The target is a response regulator receiver domain-containing protein from Ekhidna.

Target sequence: MKKRIVLIDDDKQTNFLNKLTIERSNVVDEVVIFSSPLEALDYLNKRPDEEKGSLILLDINMPVMDGWEFLRLYATKNQNKAVDKVVMLTSSIDPRDQKLAEENVLVSDLKFKPLSLRMINEIVKLLLK

Starting nanobody, numbered sequentially rather than by an antibody scheme: ELQLVESGGGLVQAGGSLTVSCAASGFIPGVDFEGWSRQAPGKERELVAAISRGGSTFYADTVKGRFTISRDNAKNTLYLQMNSLKPEDTAMYYCAKGVGTDDGEDTYWGQGTQVTVSG

Folding the sequences together gives this model.
Amino acid sequence: MKKRIVLIDDDKQTNFLNKLTIERSNVVDEVVIFSSPLEALDYLNKRPDEEKGSLILLDINMPVMDGWEFLRLYATKNQNKAVDKVVMLTSSIDPRDQKLAEENVLVSDLKFKPLSLRMINEIVKLLLK
Amino acid sequence: ELQLVESGGGLVQAGGSLTVSCAASGFIPGVDFEGWSRQAPGKERELVAAISRGGSTFYADTVKGRFTISRDNAKNTLYLQMNSLKPEDTAMYYCAKGVGTDDGEDTYWGQGTQVTVSG
Repeated sequence: MKKRIVLIDDDKQTNFLNKLTIERSNVVDEVVIFSSPLEALDYLNKRPDEEKGSLILLDINMPVMDGWEFLRLYATKNQNKAVDKVVMLTSSIDPRDQKLAEENVLVSDLKFKPLSLRMINEIVKLLLK
Repeated sequence: ELQLVESGGGLVQAGGSLTVSCAASGFIPGVDFEGWSRQAPGKERELVAAISRGGSTFYADTVKGRFTISRDNAKNTLYLQMNSLKPEDTAMYYCAKGVGTDDGEDTYWGQGTQVTVSG
């Protein structure tokens, strides 16, 4: 099965740097990037079955549609949500985000940006479960 | 010891063009990207262009379409071609190399070259 990471972050510089870190780790087969949460949602809703079961790295702080609203829409329209693993990304300490991550059954973890090699090695293990 | 030396800065009229270059000497294993950041007085340093080891590029929205990053591996030199320059592009321009670490990213900087756009 192809190991895939889906990066969703409106900040194109962050996406560029995170992609480099993921590629350096050499632990996944493909990285798919979206700087538009709407385009990301459309992609996830229309995926062929063989592309399902991805690790989704989802930025919290996005304009218009933040990561929590994205996740809500994803959950209502994606029939195989139990197969994907979602990790939320944040740039700041906010107790509300930590509480929301703990309460949301779809969220496997919350990590602080920037993405590191150690973080990638830890979160890719979610795909093995 | 890695050293990064920028050159090619100067005074240029708005609408003009300028190429800055960065000669690297020494070696650091694991370079993920090379790039250009700029810092205007009183502002934070901003990454304006980068090129990855694999050839992928990044451009900040403020320079996209006007700036082109390129690399000459034989000369170990990084270039930034800047066209259609605006007074807002006035800044100290720094060459950068990024190296991924277990805990993040280390960035190595040159001393910078001043670009001043008048008019």

Every structure and binding effect described here is computed, not measured.

Q: The binder's D32 forms a salt bridge with target R24, and its S52 rests against target L20. What does D32G/S52V do?

A: Predicted affinity falls sharply, and no reliable pose emerges. Glycine cannot pair with arginine, a likely cost, though valine may contribute.

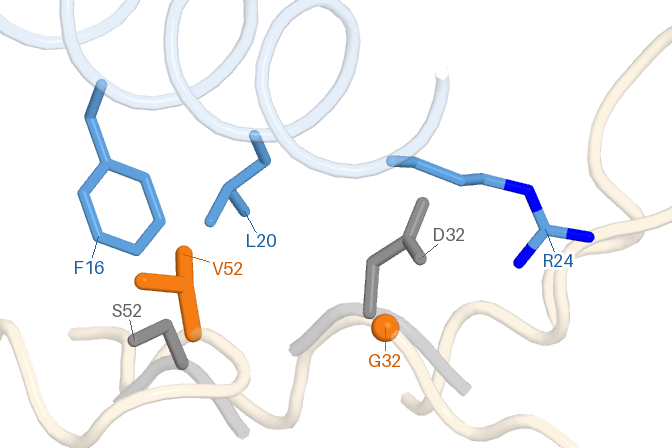
D32G/S52V overlaid on the earlier pose, with old side chains gray, new ones orange, and target F16, L20 and R24 blue. Throughout, dashed lines are the polar contacts of just the one model drawn; the discussion ignores those that don't recur across predictions.

Q: Binder F58 lies against target K12, Q13 and F16, while binder D103 pairs with target R118. How does F58T/D103W fare?

A: This mutant is predicted to bind far worse and cannot be placed with confidence. Losing either the aromatic ring or the charge pair could be responsible.

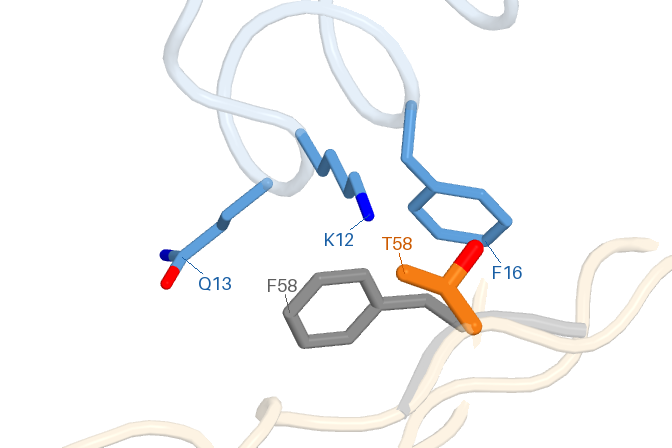
F58T overlaid on the earlier pose, beside target K12, Q13 and F16.

Q: What about F58M/G100A, which changes the same CDR2 ring and a CDR3 glycine that grazes target R24?

A: The pair is predicted to be neutral, so the start remains the running best. M58 keeps target Q13 and F16 but not K12, A100 reaches target T21 and L117, and binder T101 gains a backbone hydrogen bond with L117. Gains may offset the loss.

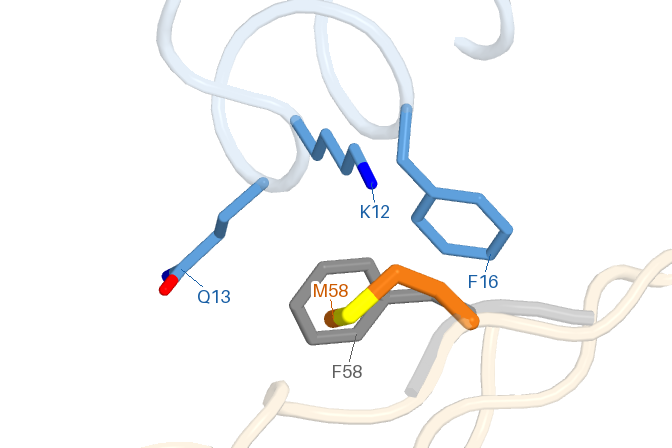
F58M with target K12, Q13 and F16.

Q: In CDR1, D32 pairs with target R24 and F33 covers target F16, L17 and L20. What follows from D32Y/F33L?

A: Predicted affinity decreases greatly, leaving no dependable pose. Removing the aspartate's charge is again a suspect, but its effect cannot be separated from the leucine's.

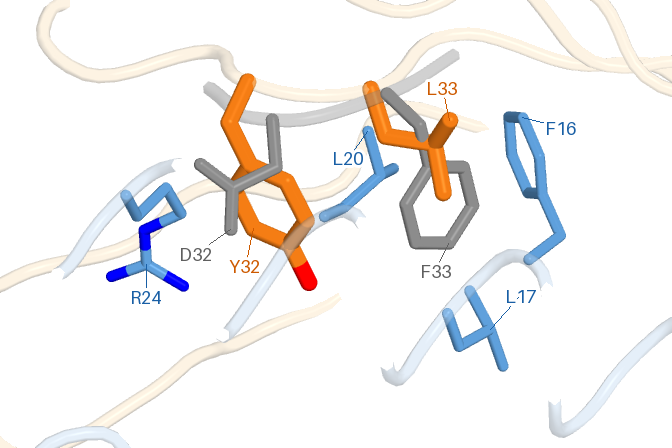
D32Y/F33L with target F16, L17, L20 and R24.

Q: F58Y/E105I alters the ring facing target K12, Q13 and F16, and a CDR3 glutamate with no lasting contact. What happens?

A: The mutant is predicted to bind worse, and its placement is uncertain. Tyrosine's hydroxyl may fit poorly, though there are no contacts to confirm this.

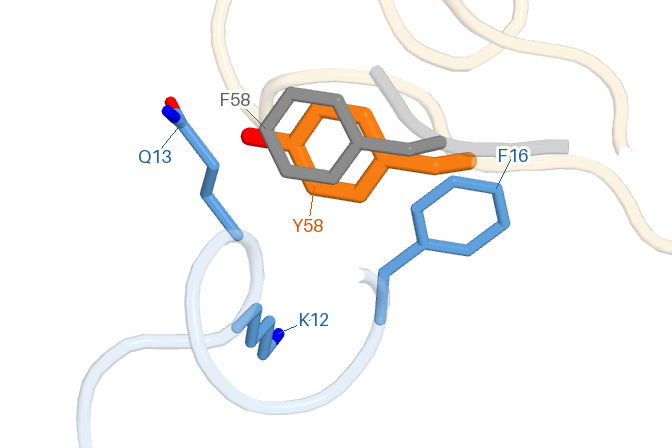
F58Y with target K12, Q13 and F16.

Q: Binder G30 in CDR1 has no steady partner, while F58 leans on the target's F16 helix. How does G30K/F58L compare?

A: It is predicted to be strongly deleterious, with no trustworthy pose. Leucine may not replace a flat ring, or lysine may be repelled by target R24.

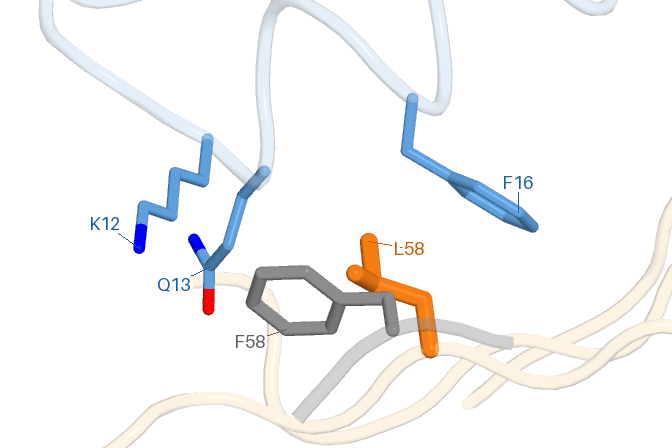
F58L with target K12, Q13 and F16.

Q: G30Y/G100V replaces two glycines, the first without a steady contact and the second just brushing target R24. What is the effect?

A: Predicted affinity rises greatly, and this becomes the running best. Y30 lies against target R24, and V100 meets target T21, R24 and L117. Binder T101 gains a backbone hydrogen bond with L117, while binder D102 rearranges its hold on target R118. The added side chains probably cover surface the glycines left bare; neither can take sole credit.

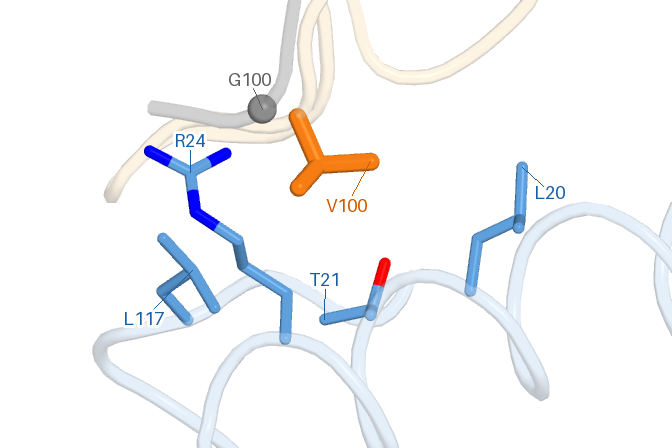
G100V with target L20, T21, R24 and L117.

Q: Binder V100 now touches target T21, R24 and L117, and F58 still meets target K12, Q13 and F16. What does F58W/V100Q do?

A: Predicted affinity decreases. Q100 hydrogen-bonds to target T21 but leaves R24 and L117, W58 misses target K12, and binder F33 and S52 lose target F16. The polar bond apparently fails to repay the lost packing.

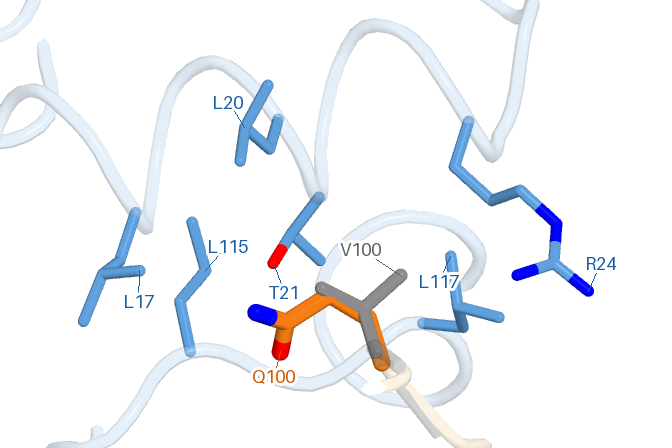
V100Q with target L17, L20, T21, R24, L115 and L117.

Q: Binder D32 touches and pairs with target R24, and binder E105 skims target L17. How does D32Y/E105L fare?

A: It is predicted to bind much worse, and no clear pose results. The other mutant carrying D32Y behaves similarly, which casts suspicion on that replacement.

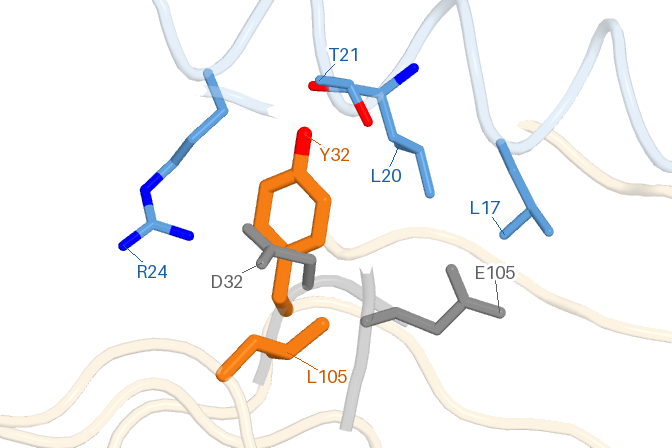
D32Y/E105L overlaid on the earlier pose, beside target L17, L20, T21 and R24.

Q: In the running best, S52 in CDR2 touches target F16, and V100 sits among target T21, R24 and L117. What about S52M/V100Y?

A: Predicted affinity falls steeply, without a credible pose. Both side chains grow, so crowding is plausible at either site.

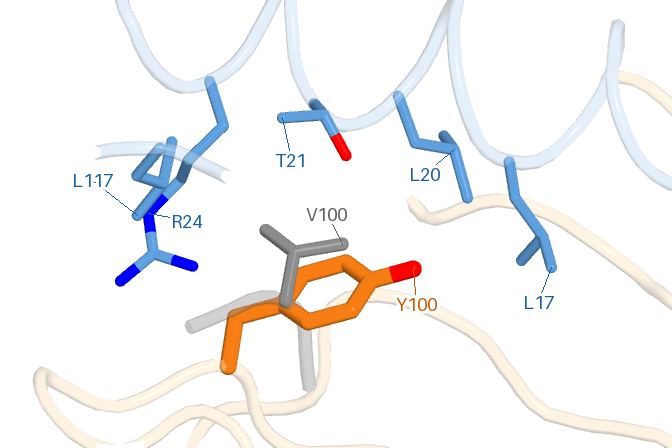
V100Y overlaid on the earlier pose, beside target L17, L20, T21, R24 and L117.

Q: F58E/G104E changes the ring beside target F16 and a CDR3 glycine at the edge of target S116. What results?

A: The replacements are predicted to be highly deleterious, and the binder's position is unresolved. Glutamate is probably a poor substitute for a nonpolar ring, even with target K12 nearby.

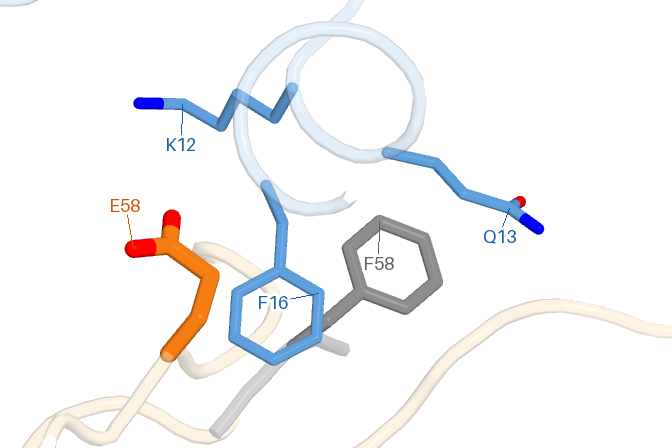
F58E with target K12, Q13 and F16.

Q: Binder A50 and S52, both in CDR2, sit against target F16. What does A50Q/S52H do?

A: Predicted affinity decreases sharply, and no convincing complex emerges. The target's ring may leave too little room for larger polar residues.

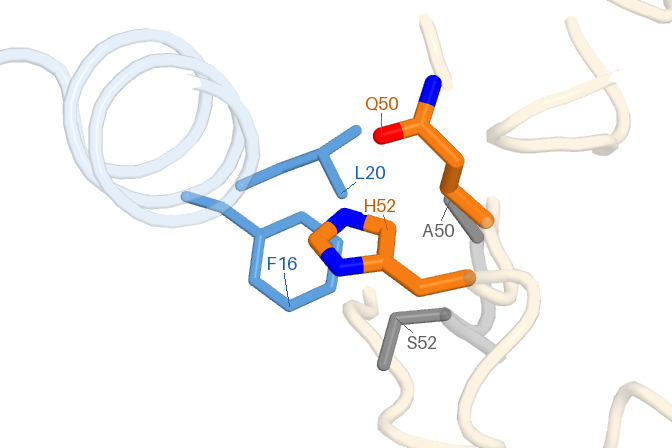
A50Q/S52H with target F16 and L20.

Q: In CDR3, D102 hydrogen-bonds through its backbone to target S116 and R118, and E105 hardly reaches target L17. How does D102E/E105I compare?

A: Predicted affinity increases, and both replacements are carried forward. I105 settles against target L17, and binder V100 adds target L20. E102 keeps the S116 bond and engages the R118 backbone through both its backbone and side chain. Longer reach and nonpolar packing may both help. That I105 is tolerated here also points to F58Y in the earlier F58Y/E105I result.

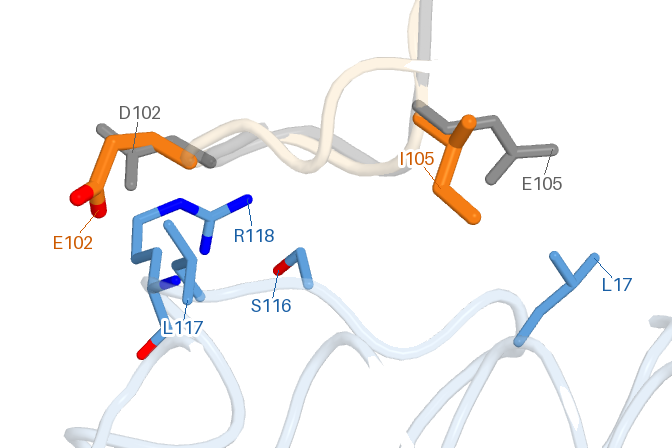
D102E/E105I with target L17, S116, L117 and R118.

Q: Binder F33 covers target F16, L17 and L20, and binder V100 meets target L20, T21, R24 and L117. What follows from F33V/V100I?

A: The mutant is predicted to bind better and becomes the running best. V33 keeps F16 and L20 but releases L17, I100 packs against the same residues as valine, and binder S52 regains target L20. Shrinking one side chain while enlarging the other may improve the fit, though the contacts alone do not explain the gain.

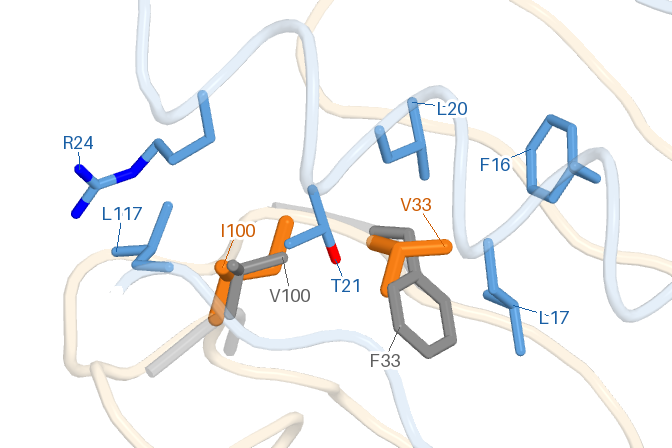
F33V/V100I with target F16, L17, L20, T21, R24 and L117.

Q: Binder D32 still pairs with target R24, and binder E102 bonds to target S116 and R118. What about D32W/E102D?

A: A large fall in predicted affinity follows, with no reliable placement. Earlier designs accommodate D102, so trading the salt bridge for bulky tryptophan is the likelier cause.

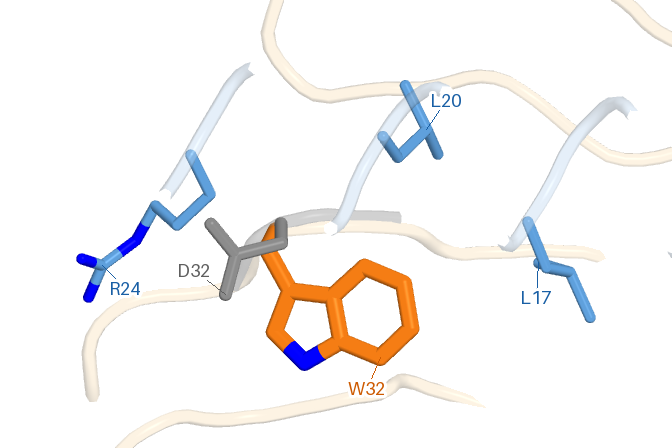
D32W overlaid on the earlier pose, beside target L17, L20 and R24.

Q: Binder F58 spans target K12, Q13 and F16, while binder G104 lightly brushes target L115 and S116. How does F58N/G104P fare?

A: It is predicted to bind far worse. N58 retains only F16, binder V33 loses that residue, and framework D61 loses its salt bridge with target K12. New contacts of P104 with target P114 and binder Y30 with target R24 seem unable to compensate.

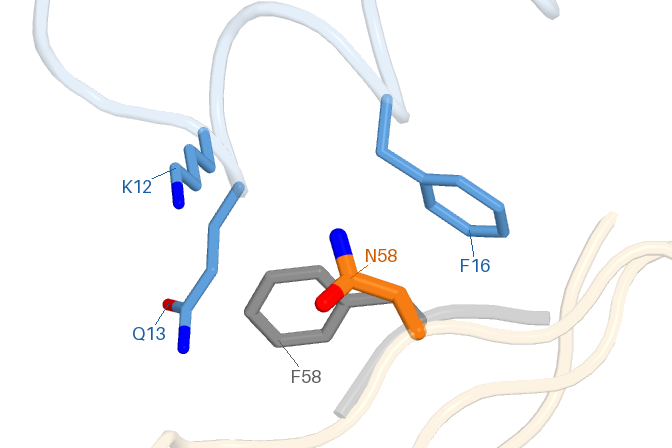
F58N with target K12, Q13 and F16.

Q: D32E/S56K lengthens the partner of target R24 and replaces a CDR2 serine that grazes target F16 and L20. What happens?

A: Predicted affinity decreases greatly. The pose shifts, neither new residue holds a contact, and binder V33 and T101 lose their links to target F16 and L117, respectively. Charge alone may not suffice at position 32, although the lysine could also be responsible.

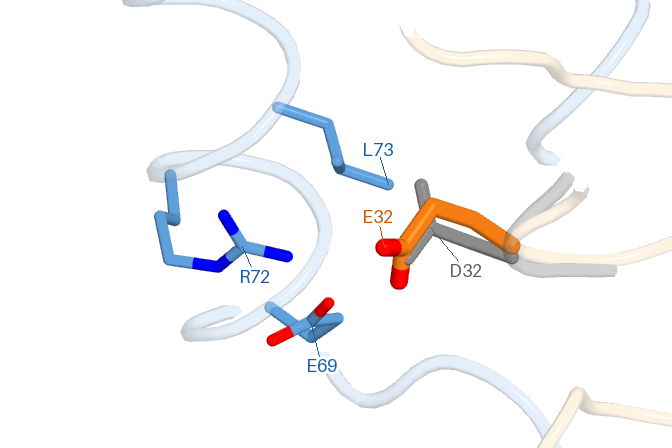
D32E with target E69, R72 and L73, the earlier binder overlaid on the mutant's pose.

Q: Binder S56 scarcely meets target F16 and L20, and binder I100 nestles among target L20, T21, R24 and L117. What does S56R/I100M do?

A: The pair is predicted to be deleterious. R56 touches target F16 and forms a salt bridge with target E23, but approaches the target's positive K19. M100 keeps isoleucine's partners, yet the backbone bond to target L117 passes from binder T101 to E102, whose side chain releases target R118, and binder S52 loses L20. Repulsion or methionine's flexibility may outweigh the new bridge.

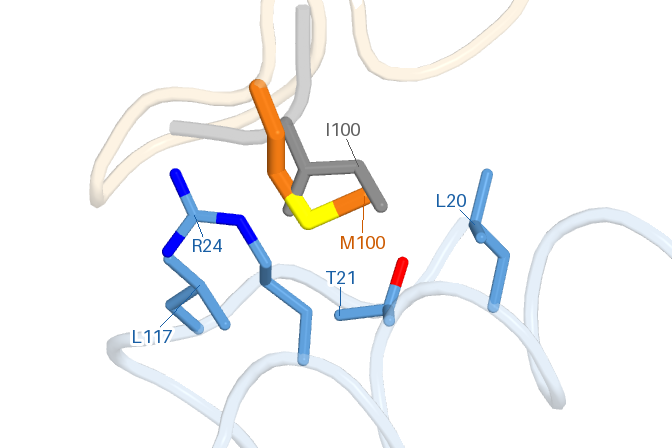
I100M with target L20, T21, R24 and L117.

The overall best carries G30Y/F33V/G100I/D102E/E105I and is predicted to bind far better than the start, with a confidently modelled interface.

Final sequence: ELQLVESGGGLVQAGGSLTVSCAASGFIPYVDVEGWSRQAPGKERELVAAISRGGSTFYADTVKGRFTISRDNAKNTLYLQMNSLKPEDTAMYYCAKGVITEDGIDTYWGQGTQVTVSG

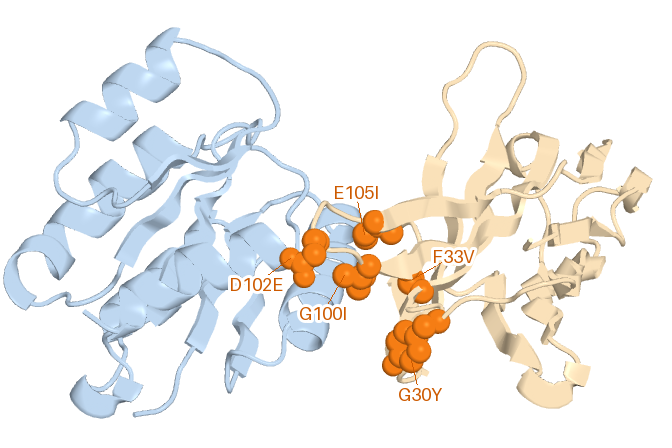
The final complex, with the target pale blue, the binder pale orange and side chains that differ from the start as orange spheres.

The predictions favor nonpolar cover for the target's helical face: phenylalanine at binder position 58 against K12, Q13 and F16, valine at 33 against F16 and L20, isoleucine at 105 against L17, and a branched residue such as isoleucine at 100 among L20, T21, R24 and L117. Small residues suit binder positions 50 and 52, and framework L47 adds contact with target Q13. Tyrosine at 30 accompanies a large predicted gain, though its contact with target R24 does not persist.

Around this patch, they favor salt bridges from binder D32, D61 and D103 to target R24, K12 and R118, respectively, plus hydrogen bonds from binder T101 and E102 along target S116 to R118. Because replacements come in pairs, individual preferences remain inferences, but the predictions argue against replacing D32, enlarging 50 or 52, or putting glutamine, tyrosine or methionine at 100. They also favor keeping F58, where only methionine appears in a mutant without a predicted loss.